Changing an antibody Fv against a KOW-like domain protein

The target is the translation elongation factor KOW-like domain-containing protein from Oceanospirillaceae, possibly just one domain of it: MKVTSHVQREQGEWILHTVMVEGCDVPFKFKRKGKYQSLKGARVNMTYYSGQEVVAGMNFEVMKVVRIKRG

The starting Fv, numbered sequentially along each chain: VH: EVKLLESGPGLVQPSQTLSLTCTVSGFSLTSVQVSWVRQPPGKGLEWIAAIFPNGTKDYNSALKSRLSINRDTSKSQVFLKMNSLQTEDTAIYFCTRFRTNSGIDYWGPGTMVTVSS VL: DIQMTQSPPSLSASLGDKVTITCQASQDVDLYFAWYQQKPGKAPRQLIRYISVLSLGTPSRFSGSGSGRDFSFSISNVASEDIASYYCLQIFSDLTFGAGTKLEIK

Modelled complex:
Amino acid sequence: MKVTSHVQREQGEWILHTVMVEGCDVPFKFKRKGKYQSLKGARVNMTYYSGQEVVAGMNFEVMKVVRIKRG
Amino acid sequence: EVKLLESGPGLVQPSQTLSLTCTVSGFSLTSVQVSWVRQPPGKGLEWIAAIFPNGTKDYNSALKSRLSINRDTSKSQVFLKMNSLQTEDTAIYFCTRFRTNSGIDYWGPGTMVTVSS
Amino acid sequence: DIQMTQSPPSLSASLGDKVTITCQASQDVDLYFAWYQQKPGKAPRQLIRYISVLSLGTPSRFSGSGSGRDFSFSISNVASEDIASYYCLQIFSDLTFGAGTKLEIK
Repeated sequence: MKVTSHVQREQGEWILHTVMVEGCDVPFKFKRKGKYQSLKGARVNMTYYSGQEVVAGMNFEVMKVVRIKRG
Repeated sequence: EVKLLESGPGLVQPSQTLSLTCTVSGFSLTSVQVSWVRQPPGKGLEWIAAIFPNGTKDYNSALKSRLSINRDTSKSQVFLKMNSLQTEDTAIYFCTRFRTNSGIDYWGPGTMVTVSS
Repeated sequence: DIQMTQSPPSLSASLGDKVTITCQASQDVDLYFAWYQQKPGKAPRQLIRYISVLSLGTPSRFSGSGSGRDFSFSISNVASEDIASYYCLQIFSDLTFGAGTKLEIK
């Protein structure tokens, strides 16, 4: 899967990572203790499951990433 | 087919209360968020209020003390009231639909409200 | 409250130009950020959602980029039908539009 965007923001003690991939209009999200170099333009392999996130009072569909790796 | 259509008084006087109705079709008010956005003549867009699928409400903080949003789900209608109108409230008022992962995907044609003596 | 600072307020371009509009949010909005086009006398329509995802019917000459707080919108090969005002929108916390950018063609 080719990453088209990668946003990282602080959320408490965690960094919330959000990636979009080519051909998919649902964001992929994961938390880590540290920031990454941007994955934009990289190919990745992900293990994930579908979920939801409440943003401004609305339920957004998301993919919750368990594992992500370049490759 | 998704449609939203605003209706309102057109001309109102300062200090009076604005009442707007948005009539929707092609979707249920319990499944998506409906919002009001206004645009003063020659100026930009300002979001003003929303009612969510579960009936909870949200308001632009600068306008909140003057606003009330309600709905009648059986008639597919959303209502906006704005108290204490001033000339600065003159604008086109749009009713909009928000769908998650799509954003604001449908707009009504808007209704012009003029606040003048 | 999140403020959106959009620039420039107006743009003049020739047909075939590339133009770029920017928005800056007062705080991080994740990817909950979109661009809207409003042609004169019409209701707005969404061109781009999630910073860079083209909405259905948006020509590929339109693009969006950015992250966190800083966002850009570009039109390559500007055409006469692109005469419009363009607005950014954040939906991370409440909804806040940028002040808009009016595009005119020379």

All structures and binding outcomes here come from computation rather than experiment.

Trial 1. The light D30S mutant is predicted to bind far less avidly than the parent (the best design so far, here the starting Fv). Light Asp30, in CDR-L1, forms salt bridges with target Arg9 and Lys29 and hydrogen-bonds to target Thr18. Serine is shorter and uncharged, and the mutant has no reliable pose, so that carboxylate probably helps anchor the Fv.

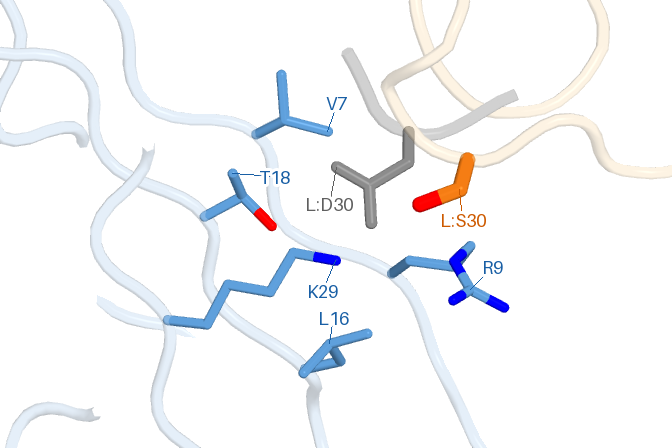
Light D30S near target Arg9, Thr18 and Lys29, with the old side chain gray, the new one orange and target residues blue. Only one of the repeated predictions is pictured each time, with dashes for its possible hydrogen bonds; some don't hold up in repeat predictions, and the text doesn't count them.

Trial 2. With light L95W, the Fv is expected to bind more strongly. Neither residue at this CDR-L3 position keeps a steady target contact, so the effect may be indirect. Heavy Pro53 now packs against target Met58 and light Tyr50 against target Phe60, while heavy Asn101 loses its hydrogen bond to the backbone of target Glu61. This becomes the parent.

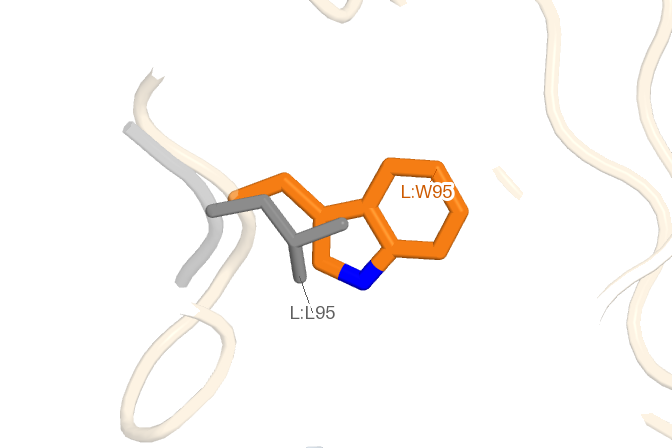
Light L95W, with no target residue close enough to draw.

Trial 3. Heavy F52R, light R49D and light Y50V together get a computed verdict of a large loss. In the parent, heavy Phe52 (CDR-H2) lies against target Ala56, Gly57 and Met58, light Arg49 (framework) pairs with target Asp25, and light Tyr50 (CDR-L2) covers target Met20, Pro27 and Phe60. No dependable pose emerges. Lost packing or the charge reversal near target Asp25 could each contribute.

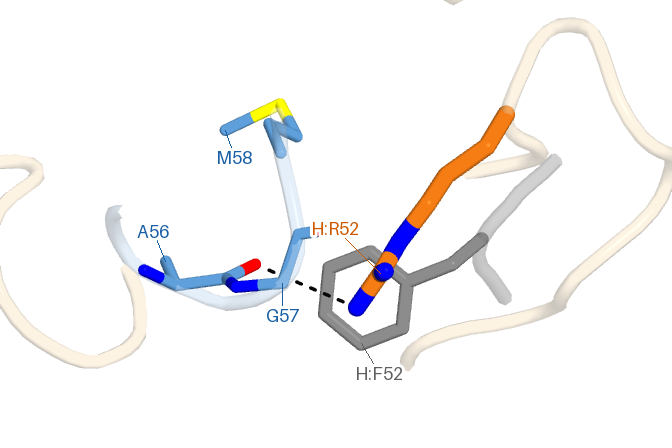
Heavy F52R beside target Ala56, Gly57 and Met58.

Trial 4. The light D30N mutant is modelled to bind less avidly than the parent. Asparagine keeps aspartate's shape without its charge, and only grazes target Arg9, Lys29 and Glu53. The salt bridges and the hydrogen bond to target Thr18 are gone. Together with the serine result, this suggests the negative charge is worth having even with target Glu53 nearby.

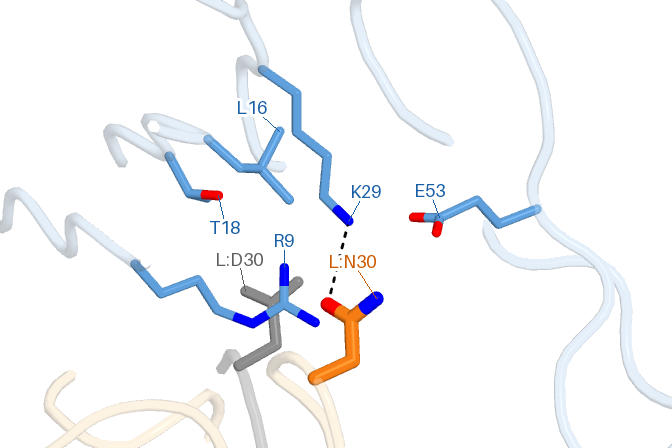
Light D30N among target Arg9, Thr18, Lys29 and Glu53.

Trial 5. Make light Y50E and binding is predicted to be much weaker. The model cannot place this variant with confidence. The tyrosine rests on target Met20, Pro27 and Phe60, a nonpolar patch where a carboxylate would probably shed water and get little in return.

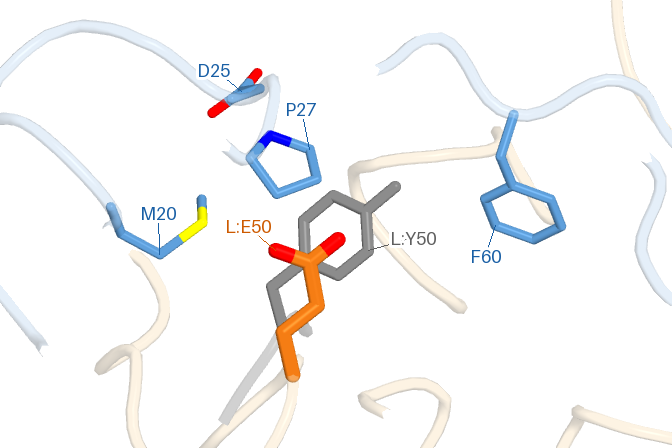
Light Y50E near target Met20, Asp25, Pro27 and Phe60.

Trial 6. For light V53L, the computed verdict is a gain. Valine in this CDR-L2 position only brushes target Met20 and Asp25, whereas leucine packs against that aspartate. The extra reach plausibly closes a small gap. Light Leu53 joins light Trp95 in the parent.

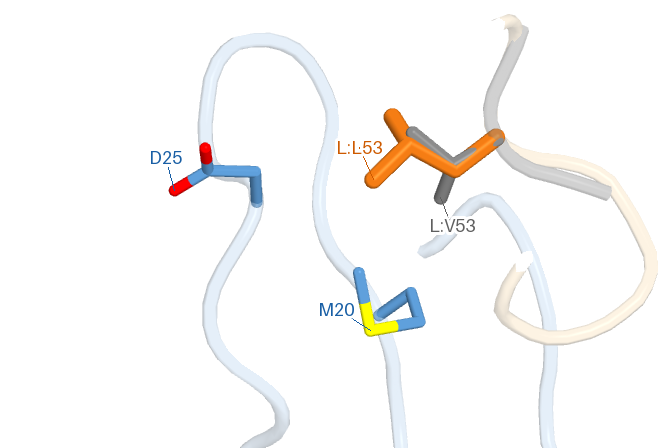
Light V53L beside target Met20 and Asp25.

Trial 7. The mutant with light D28V, L31I and S93G is predicted to bind more avidly than the parent. In CDR-L1, light Val28 packs on target Arg9 as the aspartate did, and light Ile31 keeps target Thr18 and Pro27 but gives up Met20. Light Gly93, in CDR-L3, skims target Ala56, and light Asp30 regains packing on target Arg9. No single change can be credited, and all three carry forward.

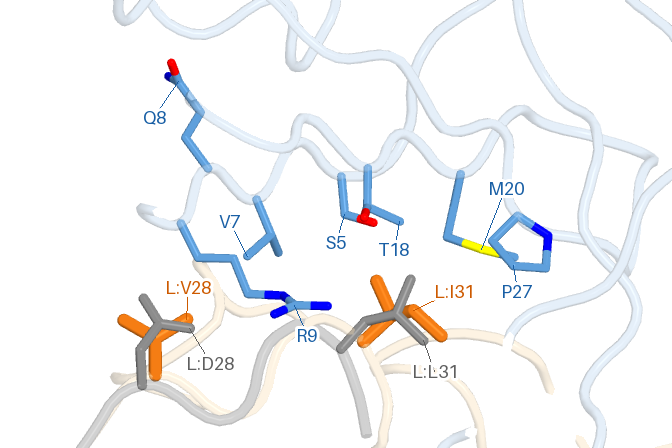
Light L31I and D28V near target Arg9, Thr18, Met20 and Pro27.

Trial 8. With light I91L, the Fv is expected to bind about as strongly, so the parent stands. Isoleucine in this CDR-L3 position packs on target Phe60, while leucine only grazes target Val55 and Ala56. The isoleucine's contact apparently adds little, perhaps because other side chains also cover that ring.

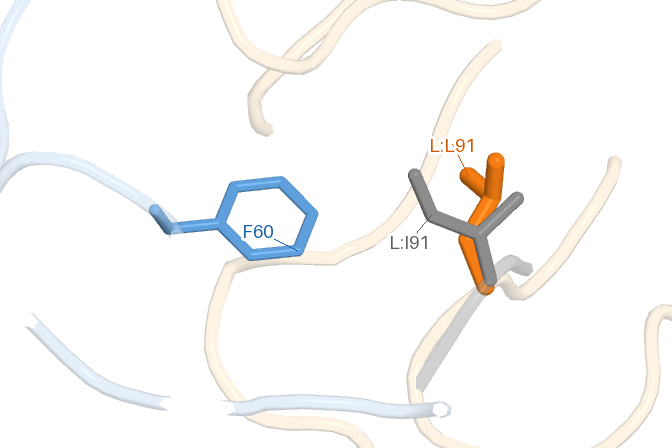
Light I91L beside target Phe60.

Trial 9. For heavy F52L, heavy F98V and light I31T, the computed verdict is a large loss. Heavy Leu52 keeps target Gly57 but loses Met58, and heavy Val98, in CDR-H3, keeps target Met58 but loses Phe60. Light Thr31 retains the isoleucine's contacts. Heavy Pro53 and light Tyr50 also slip off target Met58 and Phe60 respectively. Thinner hydrophobic packing is a likely cause, though the changes are not separated.

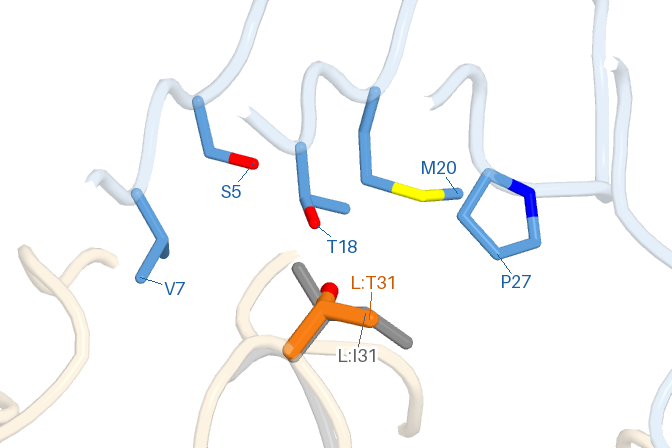
Light I31T near target Thr18, Met20 and Pro27.

Trial 10. The mutant with heavy F52S, light V28L and light Y32R is predicted to bind far less avidly. Light Tyr32, in CDR-L1, hydrogen-bonds to target Glu53 and packs on Val55 and Phe60. Arginine makes a salt bridge with that glutamate, but loses target Val55 and brings positive charge near target Lys29. Heavy Ser52 trades packing for a hydrogen bond to the backbone of target Gly57, and light Leu28 adds one from its own backbone to target Arg9. Heavy Thr100 lets go of target Asn59. The new polar contacts seem not to repay the combined losses.

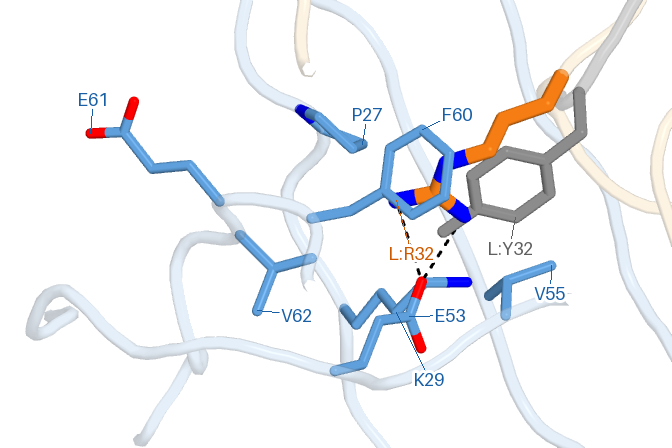
Light Y32R among target Lys29, Glu53, Val55 and Phe60.

Trial 11. Make light Y50L and predicted binding is about as strong as before, so tyrosine stays. Leucine keeps target Met20 but loses Pro27 and Phe60, while light Ile31 picks up target Met20. Set against glutamate in trial 5, this suggests that hydrophobic character matters more here than an aromatic ring.

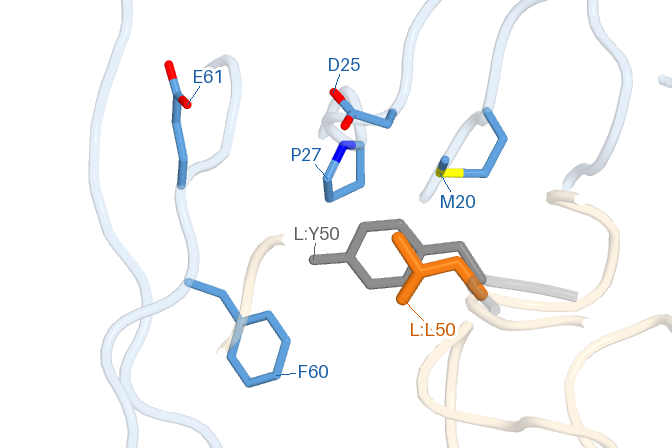
Light Y50L near target Met20, Pro27 and Phe60.

Trial 12. For heavy F98V alone, the computed verdict is a loss. Phenylalanine spans target Met58 and Phe60, whereas valine hardly reaches the methionine. Heavy Pro53 and Thr100 lose target Met58 too, although light Trp95 picks it up. Valine is probably too small for this space, which may explain part of trial 9.

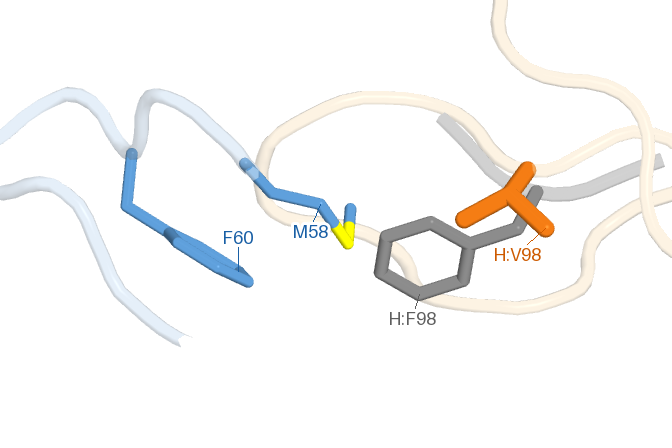
Heavy F98V beside target Met58 and Phe60.

Trial 13. The light F92E mutant is modelled to bind far less avidly than the parent. In CDR-L3, the phenylalanine packs on target Arg9. Glutamate forms a salt bridge with it instead, but light Asp30 loses both its packing and its salt bridge there. The acids may compete for the arginine, so the change seems only to move a charge pair while sacrificing the ring.

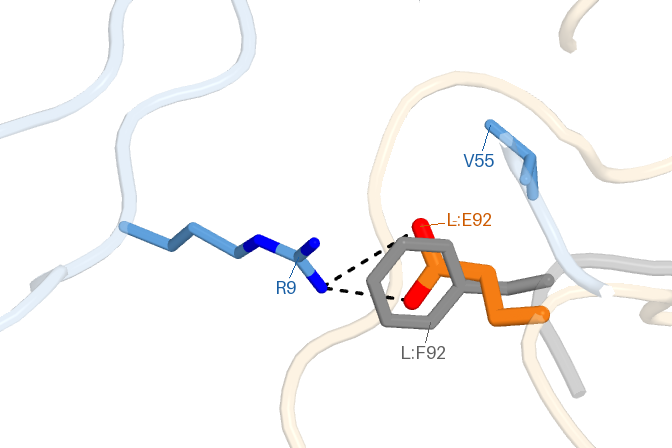
Light F92E near target Arg9 and Val55.

Trial 14. With heavy P53Y, heavy F98Y and light D30E, the Fv is expected to bind much less strongly. Heavy Tyr53, in CDR-H2, loses the proline's packing on target Met58 and only skims Asn59. Heavy Tyr98 keeps the phenylalanine's contacts. Light Glu30 keeps the salt bridges but drops the hydrogen bond to target Thr18. Much of the interface survives, so the contacts do not fully explain so large a drop.

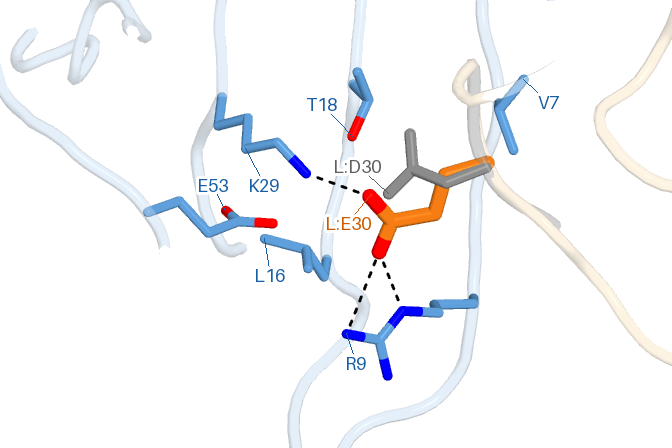
Light D30E among target Arg9, Thr18, Lys29 and Glu53.

Trial 15. For heavy F52D, light I31N and light R49H, the computed verdict is a large loss. No trustworthy pose is found. Polar side chains replace the ones packing on target Gly57 and Met58 (heavy Phe52) and on target Thr18 and Pro27 (light Ile31), which may be the problem. Light Arg49 only grazes target Asp25 in this parent. Blame cannot be assigned to any one change.

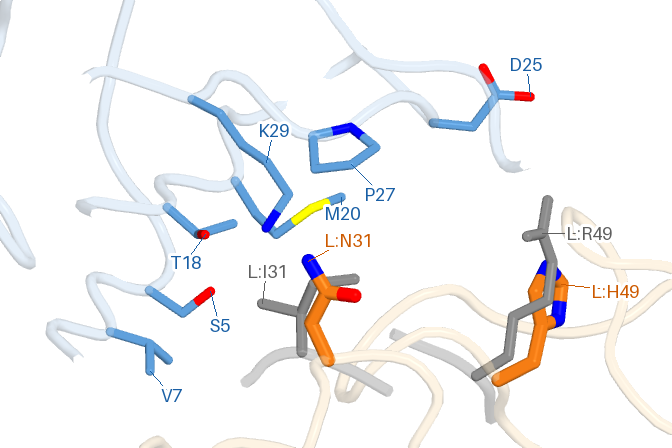
Light I31N and R49H laid onto the parent's pose, near target Thr18, Asp25 and Pro27.

Trial 16. The light I91V mutant is predicted to bind about as well as the parent, which is kept. Like leucine, valine leaves target Phe60 and just brushes Val55 and Ala56. This position appears tolerant of similar aliphatic side chains.

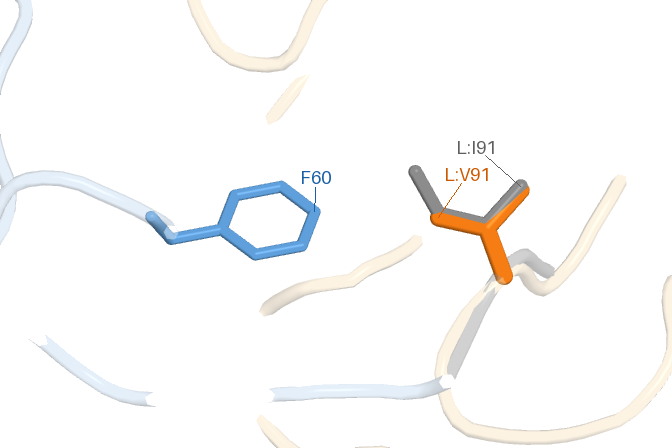
Light I91V beside target Phe60.

Trial 17. Make heavy F52Q and predicted binding is about the same, so the parent stands. Glutamine makes only glancing contact with target Ala56, Gly57 and Met58, and heavy Gln33 and Pro53 also lose that methionine. The contacts do not explain this tolerance. It does caution against blaming the earlier combined losses simply on removing heavy Phe52.

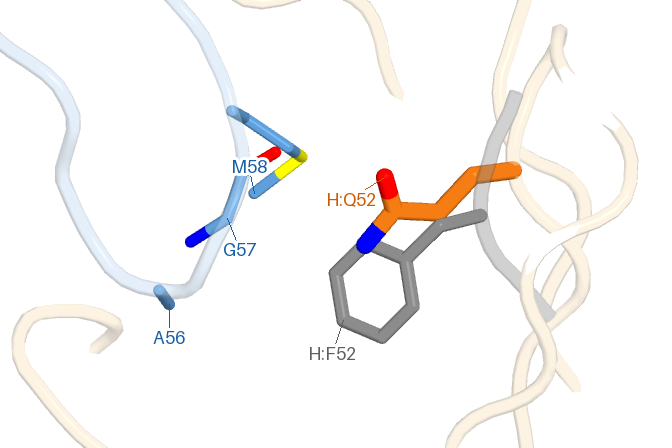
Heavy F52Q beside target Ala56, Gly57 and Met58.

Trial 18. For light G93F, the computed verdict is neutral, and glycine stays. Both residues only skim target Ala56, so the added ring seems to find little to pack against. Light Ile91 loses target Phe60, again at no apparent cost.

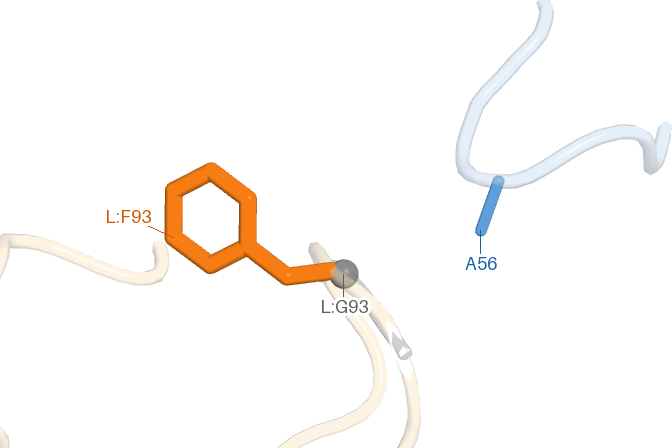
Light G93F beside target Ala56.

The best design overall comes from trial 7 and carries light D28V, L31I, V53L, S93G and L95W. It has a confidently modelled interface and is predicted to bind far better than the start: VH: EVKLLESGPGLVQPSQTLSLTCTVSGFSLTSVQVSWVRQPPGKGLEWIAAIFPNGTKDYNSALKSRLSINRDTSKSQVFLKMNSLQTEDTAIYFCTRFRTNSGIDYWGPGTMVTVSS VL: DIQMTQSPPSLSASLGDKVTITCQASQVVDIYFAWYQQKPGKAPRQLIRYISLLSLGTPSRFSGSGSGRDFSFSISNVASEDIASYYCLQIFGDWTFGAGTKLEIK

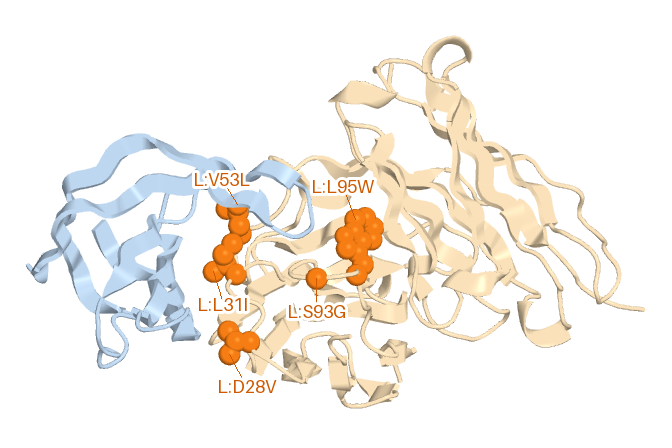
The whole final complex, with the target pale blue, the binder pale orange and side chains that differ from the start as orange spheres.

Against this target, the predictions favor a well-placed acid alongside hydrophobic packing. Target Arg9 and Lys29 are best served by aspartate at light 30, with phenylalanine at light 92 lying against the arginine. Target Met58 and Phe60 call for a large hydrophobic side chain such as heavy Phe98. Light 50 suits tyrosine or leucine over target Met20, leucine beats valine at light 53, and tryptophan is favored at light 95, probably indirectly.

Light Tyr32 on target Glu53 and Val55, and heavy Thr100 on the backbone of target Asn59, also carry the modelled interface, though neither is tested alone. Light 91, light 93 and heavy 52 each tolerate the single changes tried.

The predictions argue against neutralizing light 30, putting an acid at light 50 or 92, or shrinking heavy 98. Be wary, too, of trading packing for a new salt bridge, since neither variant that does so is predicted to gain.